# Designing a nanobody against HesB

The starting design was a nanobody that the prediction could not place with confidence anywhere on its target, the Fe-S cluster assembly protein HesB from Nocardioides plantarum.

Target sequence: MLTLTENASTIVRDITAQPEHTETAGLRIAADGDPSSFTIAPVTGAEPADLVVEQAGATVFLDEGAAEVLDDKILDAAIDDQGRVEFALAHQA

Starting nanobody: QVKLQQSGGGLVQPGGSLRLSCAASESILNVISWGWYRQAPGNQRELVATILSGRLTKYADSVKGRFTISRDNAKNTVYLQMNNLEPGDTAVYYCNLVRWEGPNIQGNYWGQGTQVTVSS

This is the structural model for those sequences.
Amino acid sequence: MLTLTENASTIVRDITAQPEHTETAGLRIAADGDPSSFTIAPVTGAEPADLVVEQAGATVFLDEGAAEVLDDKILDAAIDDQGRVEFALAHQA
Amino acid sequence: QVKLQQSGGGLVQPGGSLRLSCAASESILNVISWGWYRQAPGNQRELVATILSGRLTKYADSVKGRFTISRDNAKNTVYLQMNNLEPGDTAVYYCNLVRWEGPNIQGNYWGQGTQVTVSS
């Protein structure tokens, strides 16, 4: 199962906490026809077949392709020196 | 296309106060971060204060307790209240807005900069 670093959990909580969509919002990661290429966006809720990952108050939705590929990964995130969110993946030990 | 218009700034004595404003050209949703960076001559640009989309605030250690960032959604504006200013706060202050514009797409917008000078 995908896990999040402490930094990633904090950032995901923040970017998905929109006033109009607070209760079911999360970060959605979906496969894009290439196992090394994912789409990432905040969404107001999961799609019916999504895997839901909850950790430390952060919610991530994974489509079937992403769920399979990311099962052994750690999601990290940071805000860079230009205010952008950067995501990175690492292997679980 | 978001445009950021900065106002405020200027010359002030040590211990004085200034309020910076940064108005967006449109209503902003899906904000990642909106705040200020500053750059003094010969230095790299550094974070001063920012509001993350969940209304968490982040401040540089050097300004904590003296600066307050706030957001007025009705006016599409963020404010930086700067109190007890010191000569070390002298810099050009830049407003920065980052938001989601689509899957894997983050828009990054900068204001024009405003000079803040703290001198006796």

Every structure, gain, loss and tie described here was computed rather than measured. Numbering runs sequentially along each chain, not by an antibody scheme. All mutations were in the nanobody, and each mutant was built on and compared with the current lead, initially the starting design.

## Leu29Ser, Ser33Gly, Ser53Ile and Asn104Gly

Serine in place of Leu29, glycine in place of Ser33 and Asn104, and isoleucine in place of Ser53 were together predicted to weaken binding. Neither design had a reliable pose, so contacts offered no explanation.

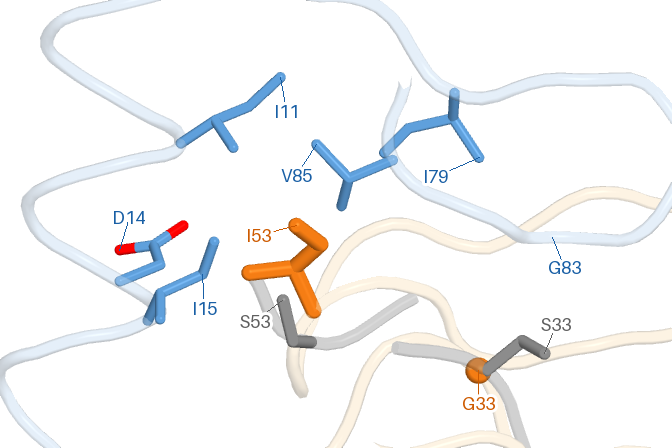
Ser53Ile and Ser33Gly near target Ile15 and Gly83, with the old binder laid onto the new pose (old side chains gray, new ones orange, target residues blue). Only one of the repeated predictions is pictured each time, with dashes for its possible hydrogen bonds; the text goes by what most predictions agree on, which may be fewer bonds.

## Leu29Phe, Ser53Arg and Asn108Gly

With phenylalanine in place of Leu29, arginine in place of Ser53 and glycine in place of Asn108, the mutant came out behind in the prediction. Its position on HesB remained uncertain.

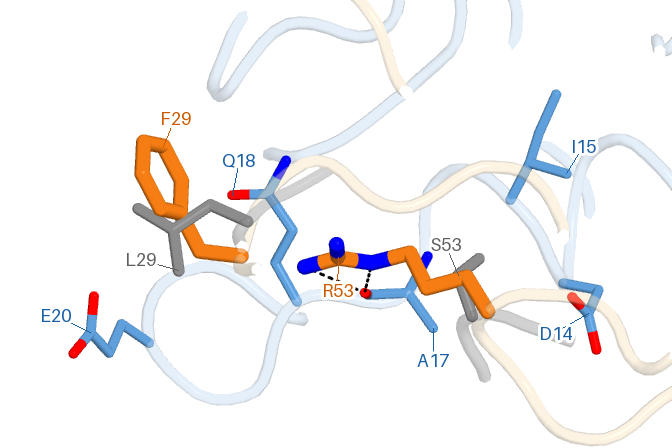
Ser53Arg and Leu29Phe with target Asp14, Ile15 and Glu20.

## Ser53Thr, Gly54Leu and Asn104Asp

Threonine in place of Ser53, leucine in place of Gly54 and aspartate in place of Asn104 were predicted to be deleterious as a set. Again there was no dependable interface to interpret.

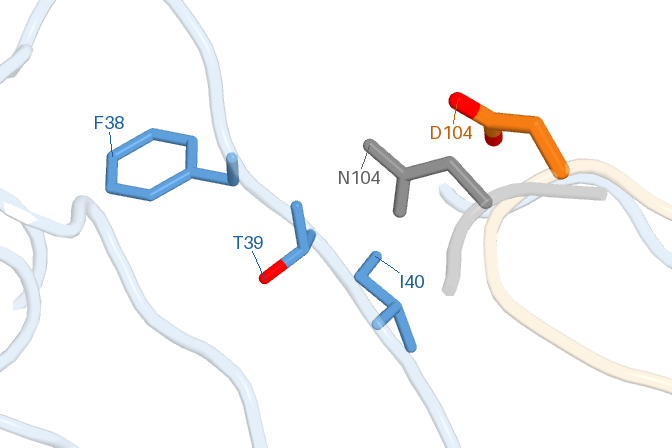
Asn104Asp with target Phe38, Thr39 and Ile40.

## Ser53Phe

Phenylalanine in place of Ser53 was predicted to strengthen binding greatly. A definite pose emerged, with this CDR2 residue resting against target Asp14, Ile15, Ile79 and Val85. The ring probably covered this largely nonpolar patch as a small serine could not. The mutant became the current lead.

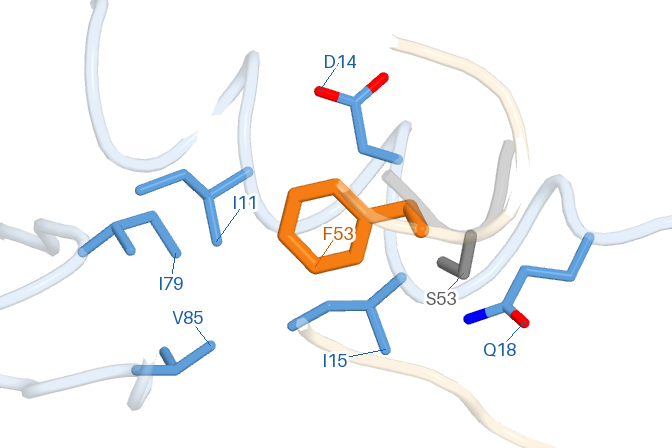
Ser53Phe with target Asp14, Ile15, Ile79 and Val85.

## Phe53Ile

The mutant with isoleucine in place of Phe53 was predicted to bind far worse, and it lost the defined pose. In this background, being hydrophobic was apparently not enough, and the ring's size or shape mattered. Phe53 stayed.

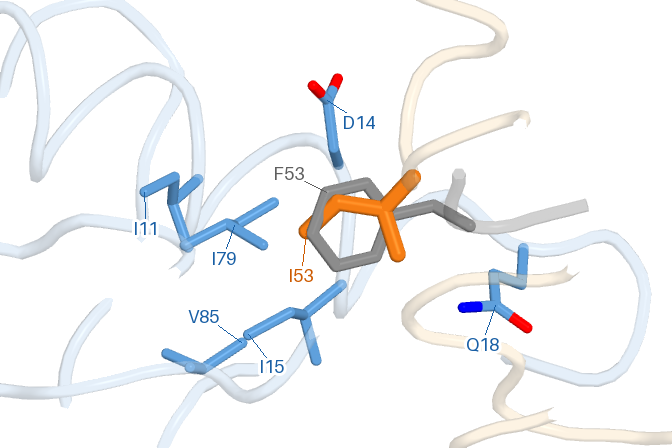
Phe53Ile with target Ile15, Ile79 and Val85.

## Leu29Ser, Trp34Arg, Arg55Gly and Lys58Ile

Serine in place of Leu29, arginine in place of Trp34, glycine in place of Arg55 and isoleucine in place of Lys58 came out ahead in the prediction. Position 55 traded a salt bridge with target Asp14 for a backbone hydrogen bond to it. Ile58 packed against target Ile79, a nonpolar partner that lysine had not engaged. Position 34 made no lasting target contact either way.

In CDR1, position 29 let go of target Glu20, and binder Asn30 and Val31 lost hydrogen bonds to the target's Gln18–His21 loop. Binder Ser33 and Tyr37, however, gained bonds to the backbone of target Gly83. No single mutation could take the credit, and all four were carried forward.

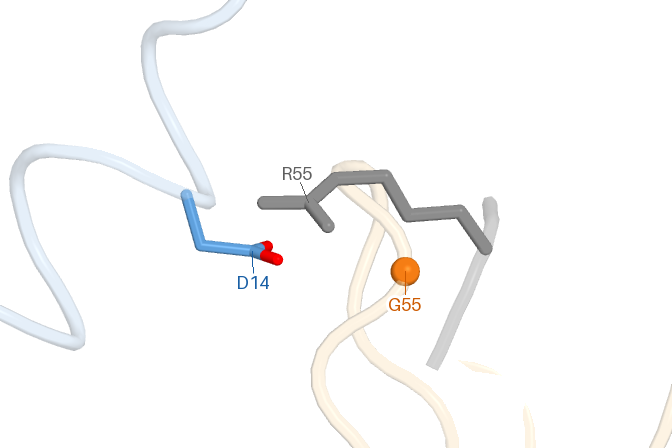
Arg55Gly with target Asp14.

## Ile32Met, Gly54Glu, Ile58Glu and Val98Pro

Methionine in place of Ile32, glutamate in place of Gly54 and Ile58, and proline in place of Val98 were predicted to weaken binding severely. The model could no longer place the nanobody. Ile32 had only grazed HesB, but Gly54 had bonded to target Asp14, Ile58 had touched Ile79, and Val98 had lain against Gly83 and Arg84. Added negative charge near an aspartate, or proline's backbone constraint, could have contributed.

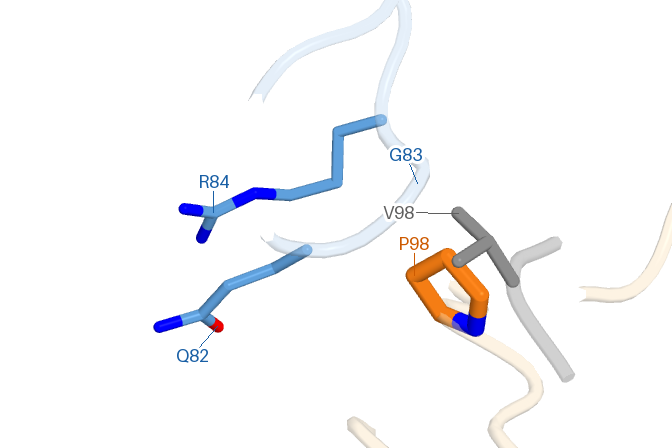
Val98Pro with target Gln82, Gly83 and Arg84, the mutant laid onto the earlier design's pose.

## Ile28Val, Asn30Leu and Phe53Ile

With valine in place of Ile28, leucine in place of Asn30 and isoleucine in place of Phe53, the mutant was predicted to bind better. Position 28 stayed off the interface. Leu30, unlike asparagine, packed against target Gln18 and made backbone hydrogen bonds to Gln18 and Glu20. Binder Val31 regained its bond to Gln18, and Trp100 reached target Leu27 and Val85.

Ile53 kept phenylalanine's backbone bond to target Asp14 and its contact with Ile15, while exchanging Ala17 for Gln18 and Pro19. The same mutation had been costly earlier, so its effect seemed to depend on the surrounding sequence. This mutant became the current lead.

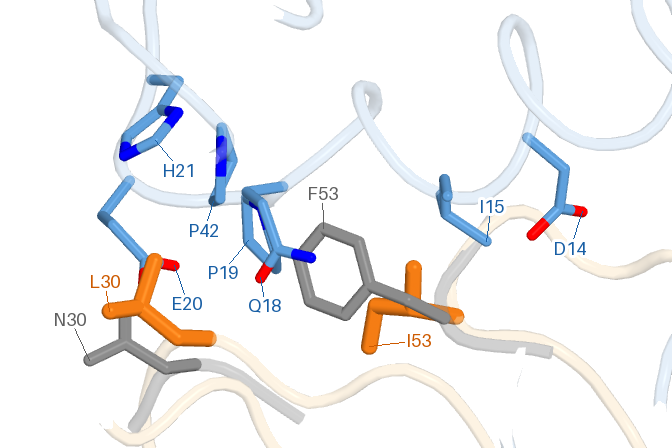
Phe53Ile and Asn30Leu with target Ile15, Gln18, Pro19 and Glu20.

## Gly54Arg

Arginine in place of Gly54 was predicted to be deleterious. It kept the backbone bond to target Asp14, packed along the helix and bonded to the backbone of Arg13, but it also brought two positive charges together. Binder Leu30 and Val31 lost their loop hydrogen bonds. Repulsion and a shifted fit may have outweighed the new contacts.

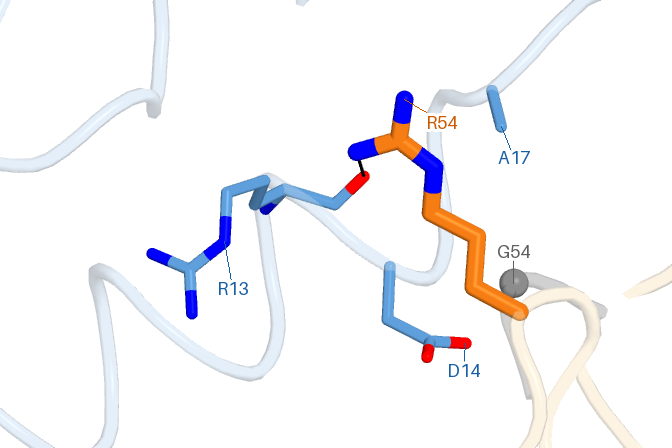
Gly54Arg with target Arg13, Asp14 and Ala17.

## Leu30Ile, Ile58Arg, Val98Pro and Asn108Asp

Isoleucine in place of Leu30, arginine in place of Ile58, proline in place of Val98 and aspartate in place of Asn108 came out far behind in the prediction. No reliable pose survived. All four original residues had contacted HesB, including Asn108 through a hydrogen bond to the backbone of target Gln82, so blame could not be assigned.

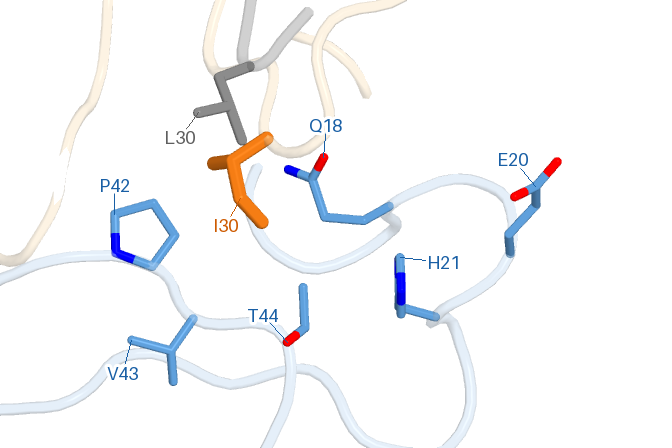
Leu30Ile with target Gln18, Glu20 and His21.

## Leu30Val, Ile53Leu and Gly54Asn

Predicted binding was much weaker with valine in place of Leu30, leucine in place of Ile53 and asparagine in place of Gly54. Val30 lost the target loop, and Leu53 no longer reached Gln18 or Pro19. Binder Val31 lost its bond to Gln18, and Trp100 left Leu27 and Val85. Asn54 added packing against target Asp14 and Ala17, but, as with arginine here, extra helix contact coincided with a looser hold on the loop.

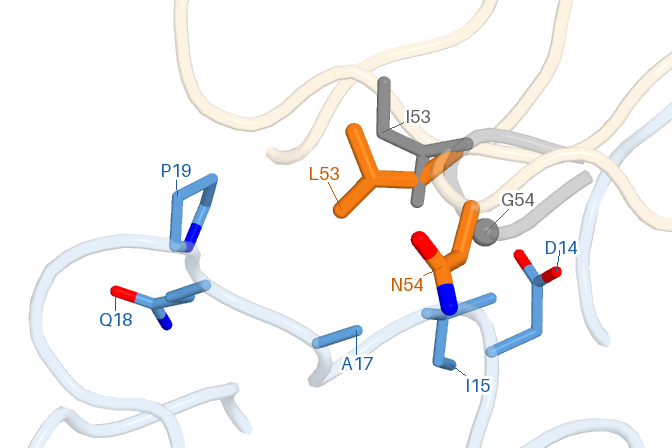
Ile53Leu and Gly54Asn with target Asp14, Ile15, Gln18 and Pro19.

## Asn108Val

Valine in place of Asn108 was predicted to be beneficial. This CDR3 position gave up its hydrogen bond to the backbone of target Gln82 and packed against Arg84. Arginine's stem is a hydrocarbon chain, which plausibly suited a small nonpolar neighbor. Val108 joined the current lead.

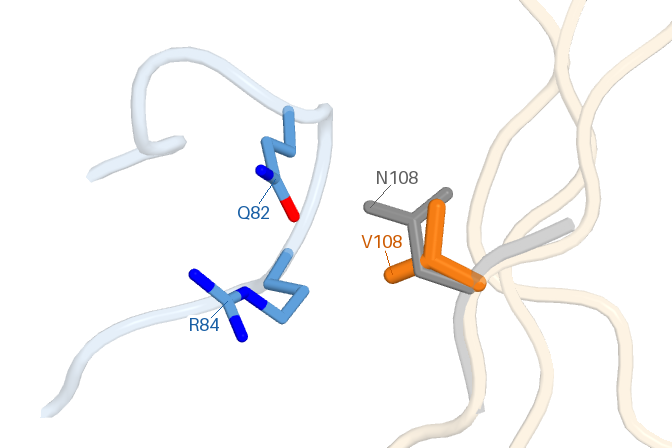
Asn108Val with target Gln82 and Arg84.

## Asn104Tyr

The mutant carrying tyrosine in place of Asn104 was predicted to bind worse. Asparagine had hydrogen-bonded to the backbone of target Phe38 and Ile40 and touched Thr39. Tyrosine kept only the backbone-to-backbone bond with Ile40 and packed against that residue, while binder Pro103 lost target Ala41. A compact amide apparently matched this stretch of backbone better than a ring did.

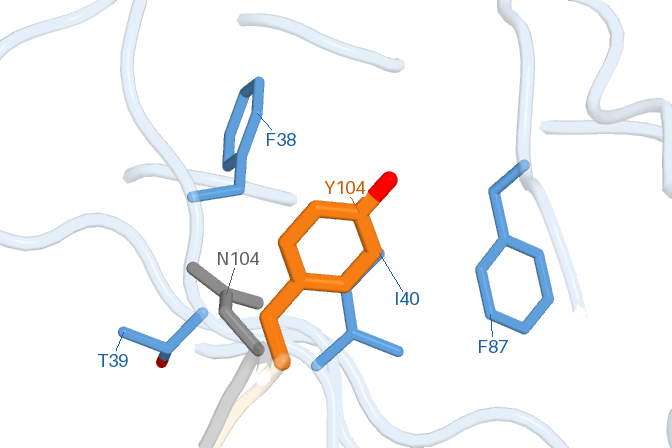
Asn104Tyr with target Phe38, Thr39 and Ile40.

## Val98Asp

Aspartate in place of Val98 was predicted to weaken binding sharply, leaving the pose undefined. Valine had nestled against target Gly83 and Arg84. Despite the nearby positive charge, the site seemed to need valine's nonpolar fit, perhaps because burying a carboxylate is costly.

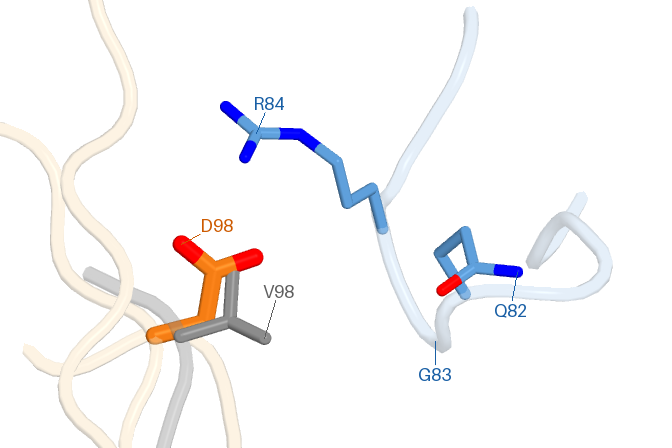
Val98Asp with target Gln82, Gly83 and Arg84.

## Gly54Gln, Asn104Arg and Gln106Glu

Glutamine in place of Gly54, arginine in place of Asn104 and glutamate in place of Gln106 were predicted to be highly deleterious, and the pose became uncertain. Gln106 had packed against target Arg84 and bonded to the backbone of Val85. Glutamate's side chain cannot donate such a bond, though the other two mutations also altered contact positions.

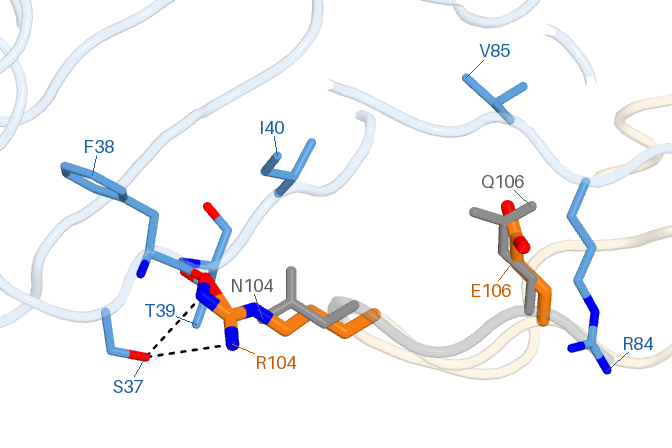
Asn104Arg and Gln106Glu with target Phe38, Ile40, Arg84 and Val85.

## Ile58Met

Methionine in place of Ile58 was predicted to be neutral. Both residues packed against target Ile79, suggesting that nonpolar character mattered more than exact shape. Ile58 was retained.

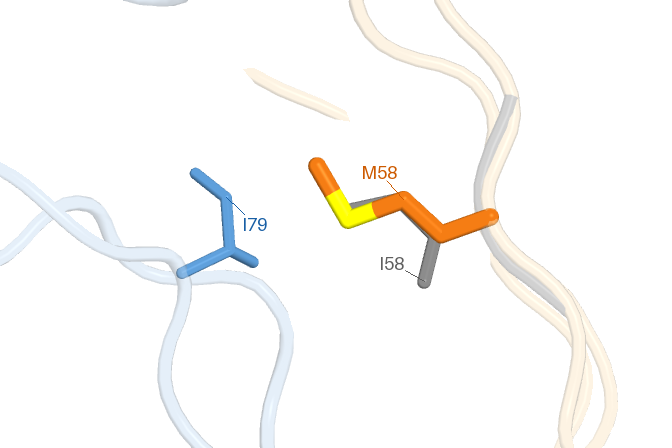
Ile58Met with target Ile79.

## The final design and what HesB wants

The best design overall was the lead obtained with Asn108Val. It had a confidently modelled interface and was predicted to bind far better than the start. It carried Val28, Ser29, Leu30, Arg34, Ile53, Gly55, Ile58 and Val108.

Final nanobody: QVKLQQSGGGLVQPGGSLRLSCAASESVSLVISRGWYRQAPGNQRELVATILIGGLTIYADSVKGRFTISRDNAKNTVYLQMNNLEPGDTAVYYCNLVRWEGPNIQGVYWGQGTQVTVSS

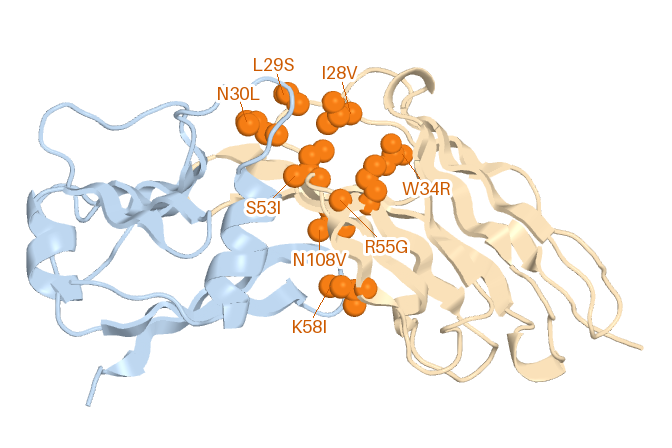
The whole final complex, with the target pale blue, the binder pale orange and side chains that differ from the start as orange spheres.

Along the target helix, the predictions favored backbone hydrogen bonds from binder residues 53–56 to Asp14, with glycine at 54 and 55. Position 53 wanted a hydrophobic side chain against target Ile15: phenylalanine first established the pose, and isoleucine served in the later background. Binder Leu30 and Val31 held the adjoining loop through backbone bonds, and isoleucine or methionine at 58 covered target Ile79.

Around target Gln82–Val85, the predictions favored valine at binder positions 98 and 108, alongside hydrogen bonds to the target backbone from Ser33, Tyr37, Asn96 and Gln106. Binder Asn104 bonded to the backbone of target Phe38 and Ile40, while Trp100 packed against Leu27, Ile40 and Pro42.

The clearest things to avoid were arginine at binder position 54, aspartate at 98 and tyrosine at 104, each tested alone. Other replacements for Gly54, charges at 58 and proline at 98 were also associated with weaker predicted binding, but only in combinations.